Student: What chemical problem does this site on the thiosulfate sulfurtransferase GlpE pose for a 67-residue minibinder?

The target sequence is MNNPPMYKEIEAEAAAKLITDSRVTIVDIRDTDAYQAGHLESAIQLNDSTLSEFLDQTSRENTLLVYCYHGISSAGAASFFIDQGFDDVSHIVGGFQAWKDRDLPTT

The starting binder is MSELLKEIFKEAKEQGVSVIEIMFYLAAPLGYPLTKESLKKGVEVLEGLPDDELERVLKFVKEIKEQ

Predicted complex (target, then binder):
């Protein structure tokens, strides 16, 4: 199936505004230790053991914001979610590091 | 499994990098198409890579939290 949408690359401040302005499902693909040390509020940790359940339980109409530590793996994750039928997928350029560098809120 | 792959998994454990992060790295910088099935078979996909691609994965894993 040819899905025309591409994922979006957005800066950390734009991601923060997106979260404030809309209902966004936030996906953190980092490991558990990184997630526990600090993550975006309401971020869902995604890993090998939770991937199938996440795909089964998440509406394809949801807006996804995915991030990793530096914004490299999250580009691949965003592309994967587009292929799974999500229409509105963004990832954070520079990842969690960029988020922290801009002093944006974490929990 | 190859010596490079053993080193990748050792380093991934030390750095807290999951197999899914490695698989997503393959998709973007290296251009490997991912499916739900290939993500489930991540170790088998990695075992099939040539050494030069495994070295790129190892470098990625070593540098994930220091970049």
């Amino acid at each position: 199936m040819n899905n025309p949408p591409m994922y979006k690359e957005i800066e950390a401040e734009a991601a923060a505004k997106l979260i404030t302005d809309s209902r966004v499902t936030i996906v953190d693909i980092r490991d558990t230790d990184a997630y526990q040390a600090g993550h975006l509020e309401s971020a869902i940790q995604l890993n090998d053991s939770t991937l199938s359940e996440f795909l089964d339980q998440t509406s394809r109409e949801n807006t996804l914001l995915v991030y990793c530590y530096h914004g490299i793996s999250s580009a691949g994750a965003a592309s994967f979610f587009i292929d799974q039928g999500f229409d509105d997928v963004s990832h954070i350029v520079g990842g969690f590091q960029a988020w922290k560098d801009r002093d944006l809120p974490t929990t | 499994m190859s010596e490079l792959l053993k080193e990748i998994f050792k380093e991934a454990k030390e750095q807290g990098v999951s197999v899914i992060e490695i698989m997503f790295y393959l998709a973007a910088p290296l251009g490997y198409p991912l499916t739900k099935e290939s993500l489930k078979k991540g170790v088998e996909v990695l075992e099939g890579l040539p050494d030069d691609e495994l070295e790129r994965v190892l470098k990625f894993v070593k540098e994930i939290k220091e970049q």

Tutor: The site mixes greasy and polar surfaces. The target's Ile29, Leu51, Ile72 and Phe80 offer nonpolar contact, while Asp31, Asp48, Asp56 and several serines need water or hydrogen-bond partners. A binder has to cover the former without stranding the latter. All structures and outcomes here are computed, not measured, so the effects on binding may be mistaken.

Student: The first candidate is F24Y. The binder's Phe24 rests against target Ile29, Ser73, Gly76, Ala77 and Phe80. What does a hydroxyl do there?

Tutor: It ranks worse, and the starting design remains the incumbent. No reliable binding arrangement emerges, so the new contacts are unknown. Possibly this largely nonpolar patch has neither room nor a partner for the hydroxyl.

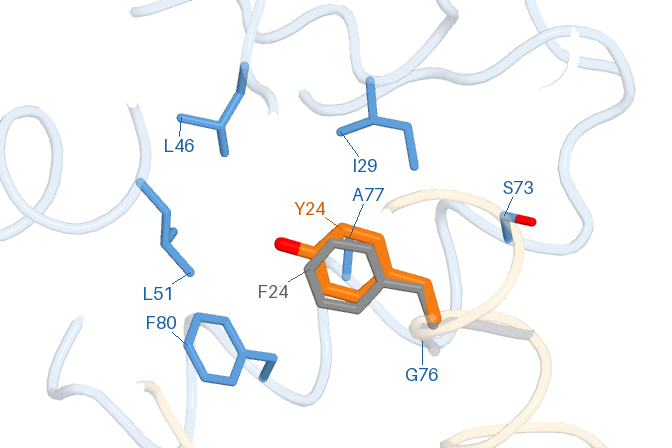
F24Y near target Ile29, Gly76 and Phe80, with the old side chain gray, the new one orange and target residues blue. The close-ups each come from a single predicted structure, whose polar contacts are dashed; the discussion ignores those that don't recur across predictions.

Student: What about V17T, F24L and A27F together? Phe24 covers that patch, while Val17 grazes target Asp31 and Ala27 grazes target Gly76.

Tutor: That is a predicted loss, again with an uncertain placement. Leucine may cover the patch less well than a ring, but any of the three edits could be responsible.

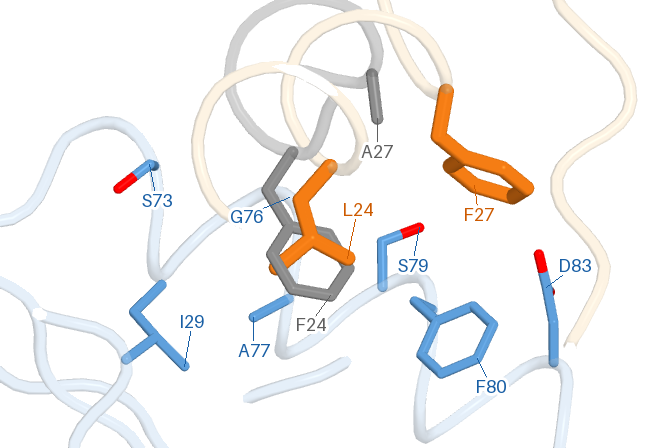
F24L and A27F near target Ile29, Gly76, Ser79 and Phe80.

Student: The binder's Ile64 hydrogen-bonds through its backbone to target His70. How does I64K fare?

Tutor: It ranks about the same and is not kept. Lys64 only brushes His70, which suggests that the original bond contributes little.

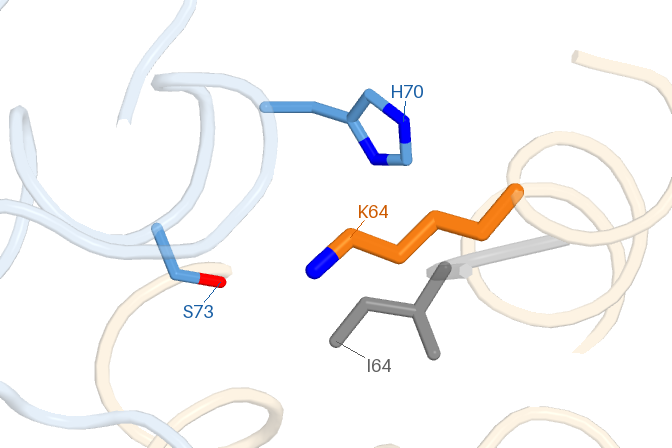
I64K beside target His70 and Ser73.

Student: And E21M? Glu21 lies against target Ile29 and Arg30, with its backbone bonded to Ser73.

Tutor: Predicted binding is stronger, and this becomes the incumbent. Met21 contacts target Arg30 and Tyr69 and keeps the Ser73 bond. Elsewhere, binder Ile20 reaches target Asp48, and binder Lys36 forms a salt bridge with target Asp56. Burying methionine probably costs less than stripping water from a carboxylate.

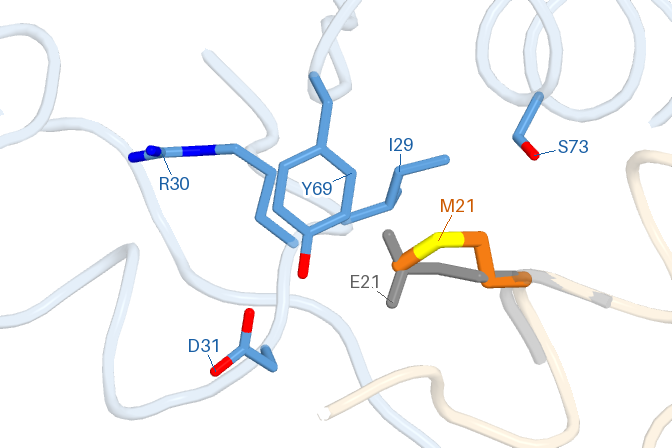
E21M among target Ile29, Arg30, Tyr69 and Ser73.

Student: Next come I20V, L39A and K65Y. On the target, Ile20 touches Leu46, Asn47 and Asp48, Leu39 touches Leu51 and Phe80, and the Lys65 backbone bonds to His70.

Tutor: Predicted affinity decreases. Val20 loses target Leu46 and Ala39 loses Leu51, although Tyr65 adds contact with Tyr69. Shortening two nonpolar side chains plausibly leaves gaps, but the edits are not separated.

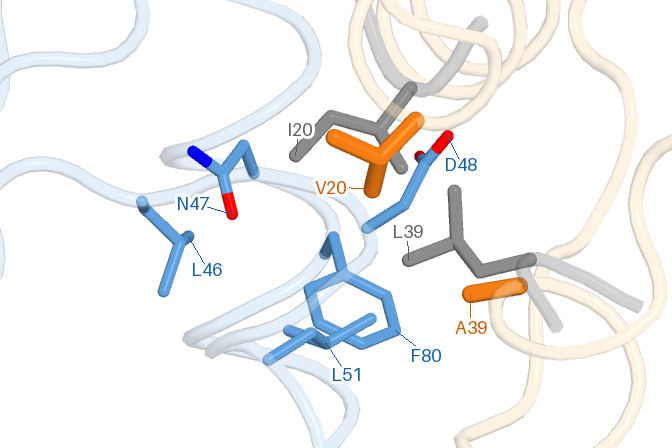
I20V and L39A near target Leu46, Asp48, Leu51 and Phe80.

Student: Ala28 sits against target Ala75. What happens with A28E?

Tutor: The ranking is essentially unchanged, so the incumbent stays. Glu28 touches target Ala75 and Gly76 but gains no hydrogen bond, perhaps leaving its charge with little to do.

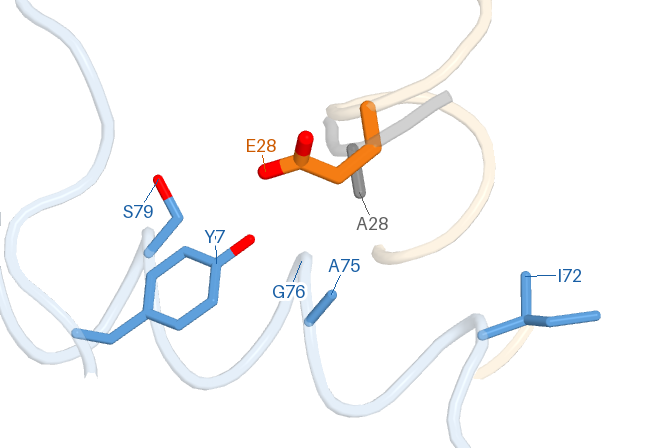
A28E near target Tyr7, Ala75 and Gly76.

Student: Suppose A28D comes with L39F and G42P. Ala28 meets target Ala75, Leu39 meets target Leu51 and Phe80, and Gly42 has no steady contact.

Tutor: The combination is predicted to stabilize the complex, and all three carry forward. Asp28 hydrogen-bonds to target Tyr7, Phe39 lies against Leu51 and Phe80, and Pro42 still has no steady partner. Binder Gly16 and Ser18 also gain bonds to target Tyr69 and the Ile29 backbone. The new bonds or the broader ring could explain the gain.

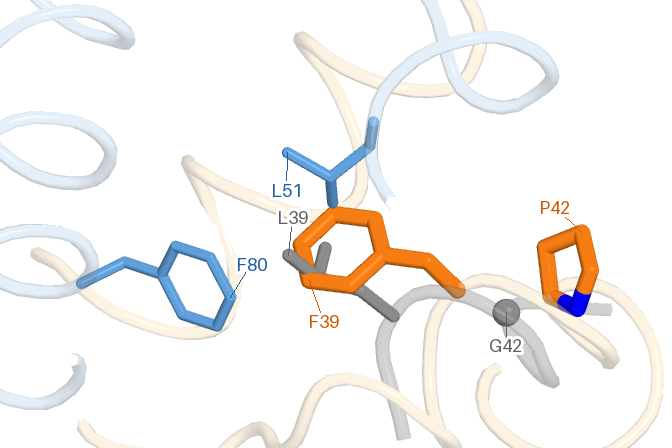
L39F and G42P, shown with target Leu51 and Phe80.

Student: How about F24M, D28N and F60H? Phe24 covers its patch, Asp28 bonds to target Tyr7, and Phe60 leans on target Ile72.

Tutor: This candidate ranks worse. Met24 gives up target Ile29 and Ser73, Asn28 trades the Tyr7 bond for contact with Gly76, and His60 leaves Ile72, merely skimming Ser73. Reduced nonpolar coverage is a likely contributor, though no single edit can be blamed.

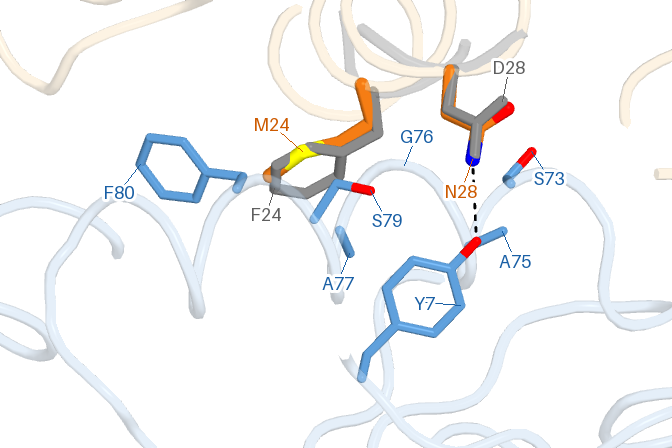
F24M and D28N near target Tyr7, Gly76, Ala77 and Phe80.

Student: The Gly16 backbone bonds to target Tyr69. Does G16N change anything?

Tutor: Predicted affinity holds about level, and the edit is dropped. Asn16 bonds to target Asp31, and binder Lys65 forms a salt bridge there too, but the Tyr69 bond and binder Ser18's bond to target Ile29 disappear. These exchanges may simply cancel.

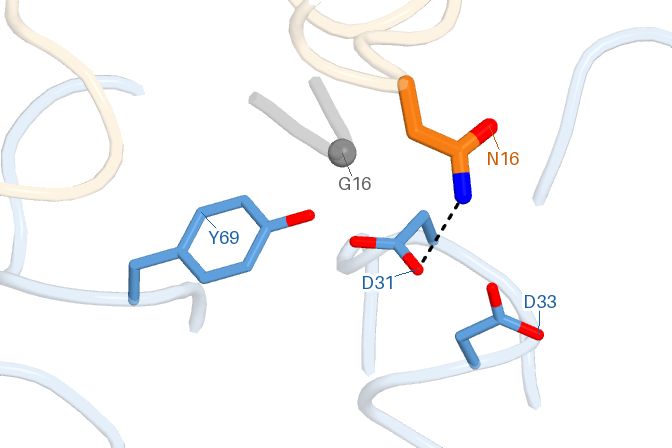
G16N near target Asp31, Asp33 and Tyr69.

Student: What of I20L? Ile20 now touches target Leu46, Asn47, Asp48 and Leu51.

Tutor: There is no clear predicted gain or loss, so isoleucine stays. Leu20 keeps target Leu46 and Asn47 and picks up Ile29 in place of the others. Either shape seems to supply enough nonpolar bulk.

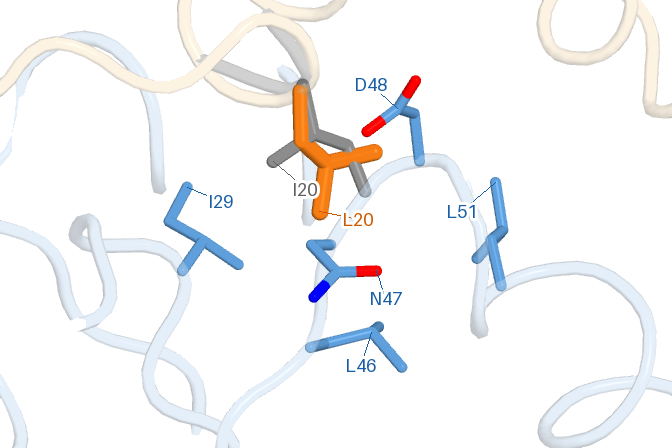
I20L among target Ile29, Leu46, Asn47 and Leu51.

Student: K36R preserves the charge. Lys36 lies along target Ser52 and Leu55 and pairs with Asp56. How does arginine compare?

Tutor: Predicted affinity increases, making this the incumbent. Arg36 retains Leu55 and the salt bridge while hydrogen-bonding to both the side chain and backbone of target Ser52. Its guanidinium group can serve several acceptors at once, which apparently outweighs the nearby positive charge of target Arg60 and the loss of binder Asp28's bond to target Tyr7.

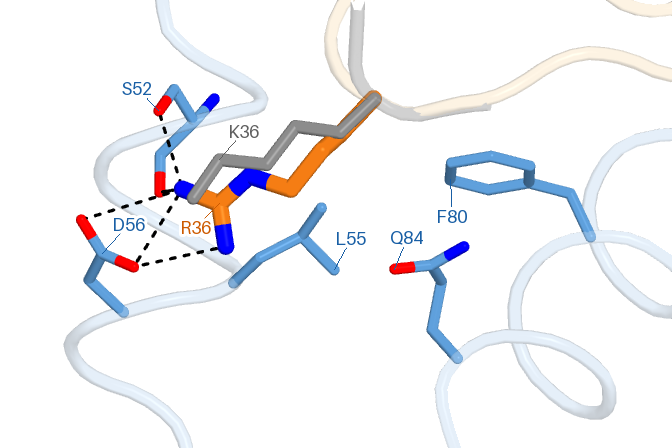
K36R beside target Ser52, Leu55 and Asp56.

Student: Then take R36S, I64P and Q67L. Arg36 holds that network, Ile64 touches target Tyr69 and bonds to His70, and Gln67 grazes His70.

Tutor: The predicted loss is large. Ser36 abandons the network and only brushes target Gln84. Pro64 loses the His70 bond, and Leu67's new contact and backbone bond with target Ile72 do not compensate. Removing arginine is a plausible cause, but proline could also distort the binder's tail.

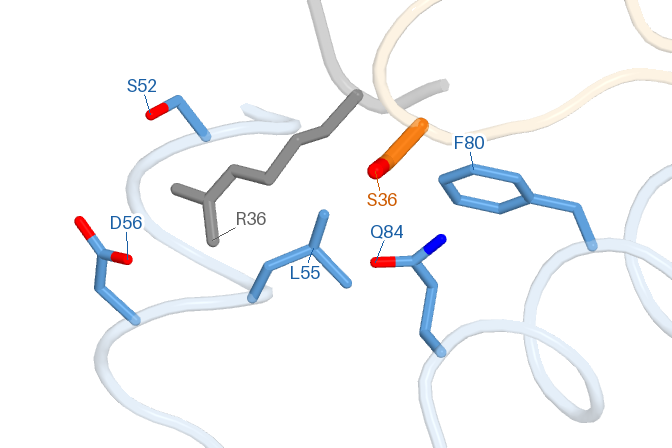
R36S near target Ser52, Leu55, Asp56 and Gln84.

Student: Phe9, in the binder's first helix, has no steady target contact. What does F9L do?

Tutor: It is predicted to destabilize the complex. Leu9 has no steady contact either, so the interface offers no explanation. The ring might support the binder's own fold.

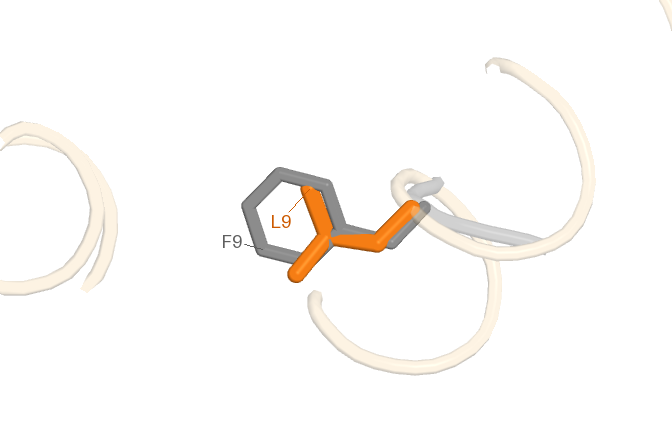
F9L, with no target residue close enough to be drawn.

Student: And L34I, in a binder loop where Leu34 lightly touches target Phe80?

Tutor: Predicted binding is weaker. Ile34 touches Phe80 just as lightly, so the contacts say little about why. Branching next to the backbone may suit this loop poorly.

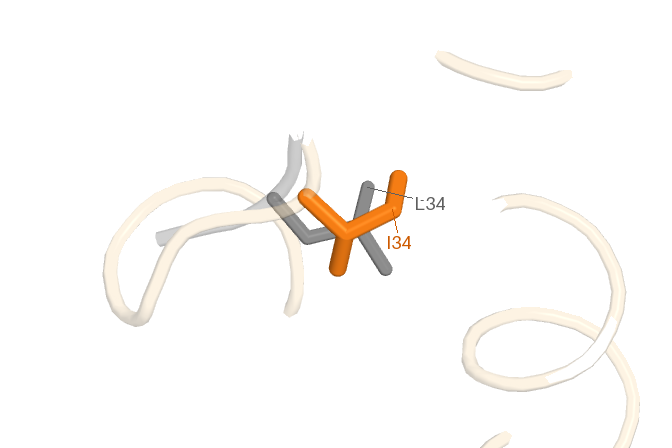
L34I, with no target residue near enough to appear.

Student: Met21 now contacts target Ile29, Tyr69 and Ser73. How does M21F do?

Tutor: It ranks worse. Phe21 keeps those partners and adds target Cys68, but binder Gly16 and Ser18 lose their bonds to target Tyr69 and Ile29, even as bonds form elsewhere. A rigid ring may displace the neighboring loop where flexible methionine fits.

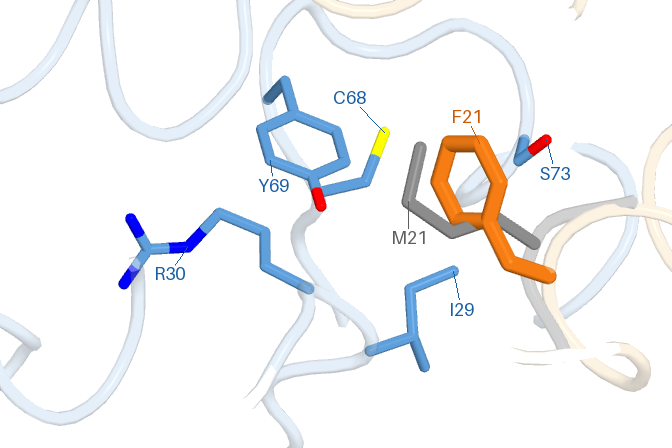
M21F among target Ile29, Cys68, Tyr69 and Ser73.

Student: Consider V19L, D28E and I64A. Val19 touches target Asp48, Asp28 now only skims target Tyr7, Ala75 and Gly76, and Ile64 meets target Tyr69 and His70.

Tutor: Together they give a predicted gain and enter the incumbent. Glu28 bonds to target Tyr7 and lies against it, Ala75, Gly76 and Ser79. Leu19 keeps Asp48, while Ala64 makes only faint contact. Glutamate's reach may help, but A28E alone was neutral earlier, so the benefit may depend on its surroundings or come from the other edits.

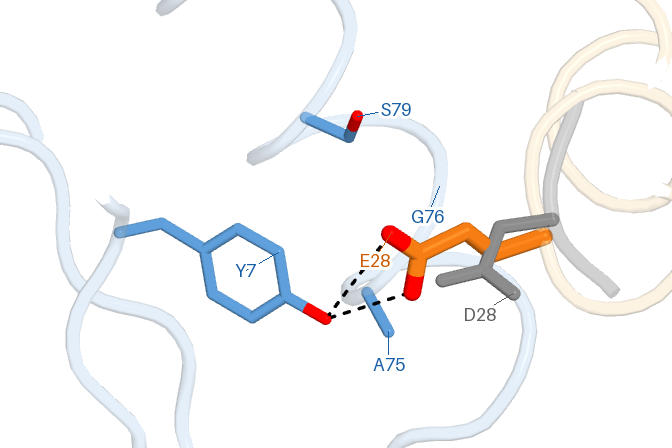
D28E beside target Tyr7, Ala75, Gly76 and Ser79.

Student: What about L34M, F60K and Q67N? Leu34 now rests on target Phe80, Phe60 on target Ile72, and the Gln67 backbone bonds to target His70.

Tutor: Predicted binding is much weaker. Met34 and Lys60 retain only glancing contact with those partners, and Asn67 touches His70 without the bond. Lysine is a poor chemical match for Ile72, though all three edits may contribute.

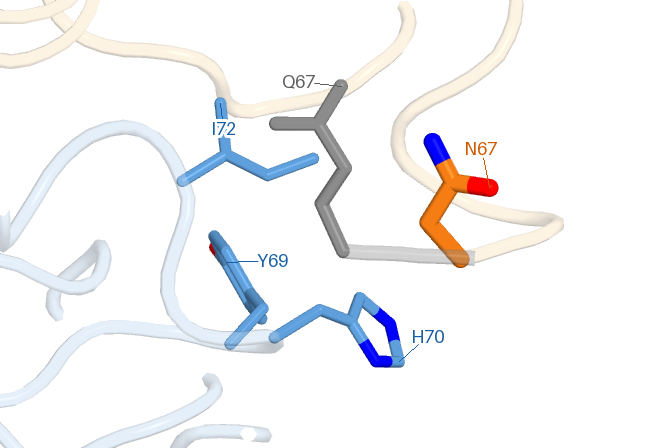
Q67N near target Tyr69, His70 and Ile72.

Student: Which design is best overall?

Tutor: The one carrying V19L, E21M, A28E, K36R, L39F, G42P and I64A. It ranks far better than the start, and its interface is predicted with confidence.

Its sequence is MSELLKEIFKEAKEQGVSLIMIMFYLAEPLGYPLTRESFKKPVEVLEGLPDDELERVLKFVKEAKEQ

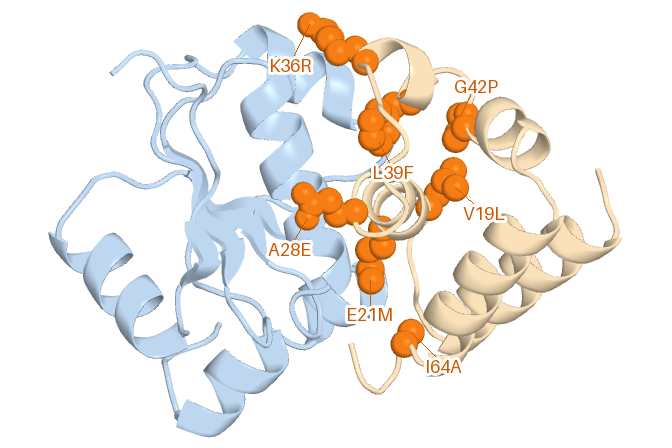
The final complex, with the target pale blue, the binder pale orange and side chains that differ from the start as orange spheres.

Student: So what does this target want from a binder?

Tutor: The predictions favor a nonpolar center with well-matched polar edges. The center has binder Phe24 over target Ile29, Gly76, Ala77 and Phe80, with isoleucine or leucine at binder position 20. At position 21, flexible methionine ranks above both glutamate and phenylalanine. Binder Phe39 covers target Leu51 and Phe80, while binder Tyr25 and Phe60 cover target Ile72, though these residues are not tested singly.

At the edges, the clearest preference is binder Arg36, serving target Ser52 and Asp56. With less certainty, an acidic side chain at binder position 28 suits target Tyr7. The binder's tail meets target His70 through its backbone, and position 64 tolerates lysine or alanine.

The predictions argue against tyrosine at binder position 24 and, from combined edits, against shrinking positions 20, 36 and 39 or making position 60 polar. They also favor keeping binder Phe9 and Leu34, since even conservative edits with little target contact can weaken predicted binding.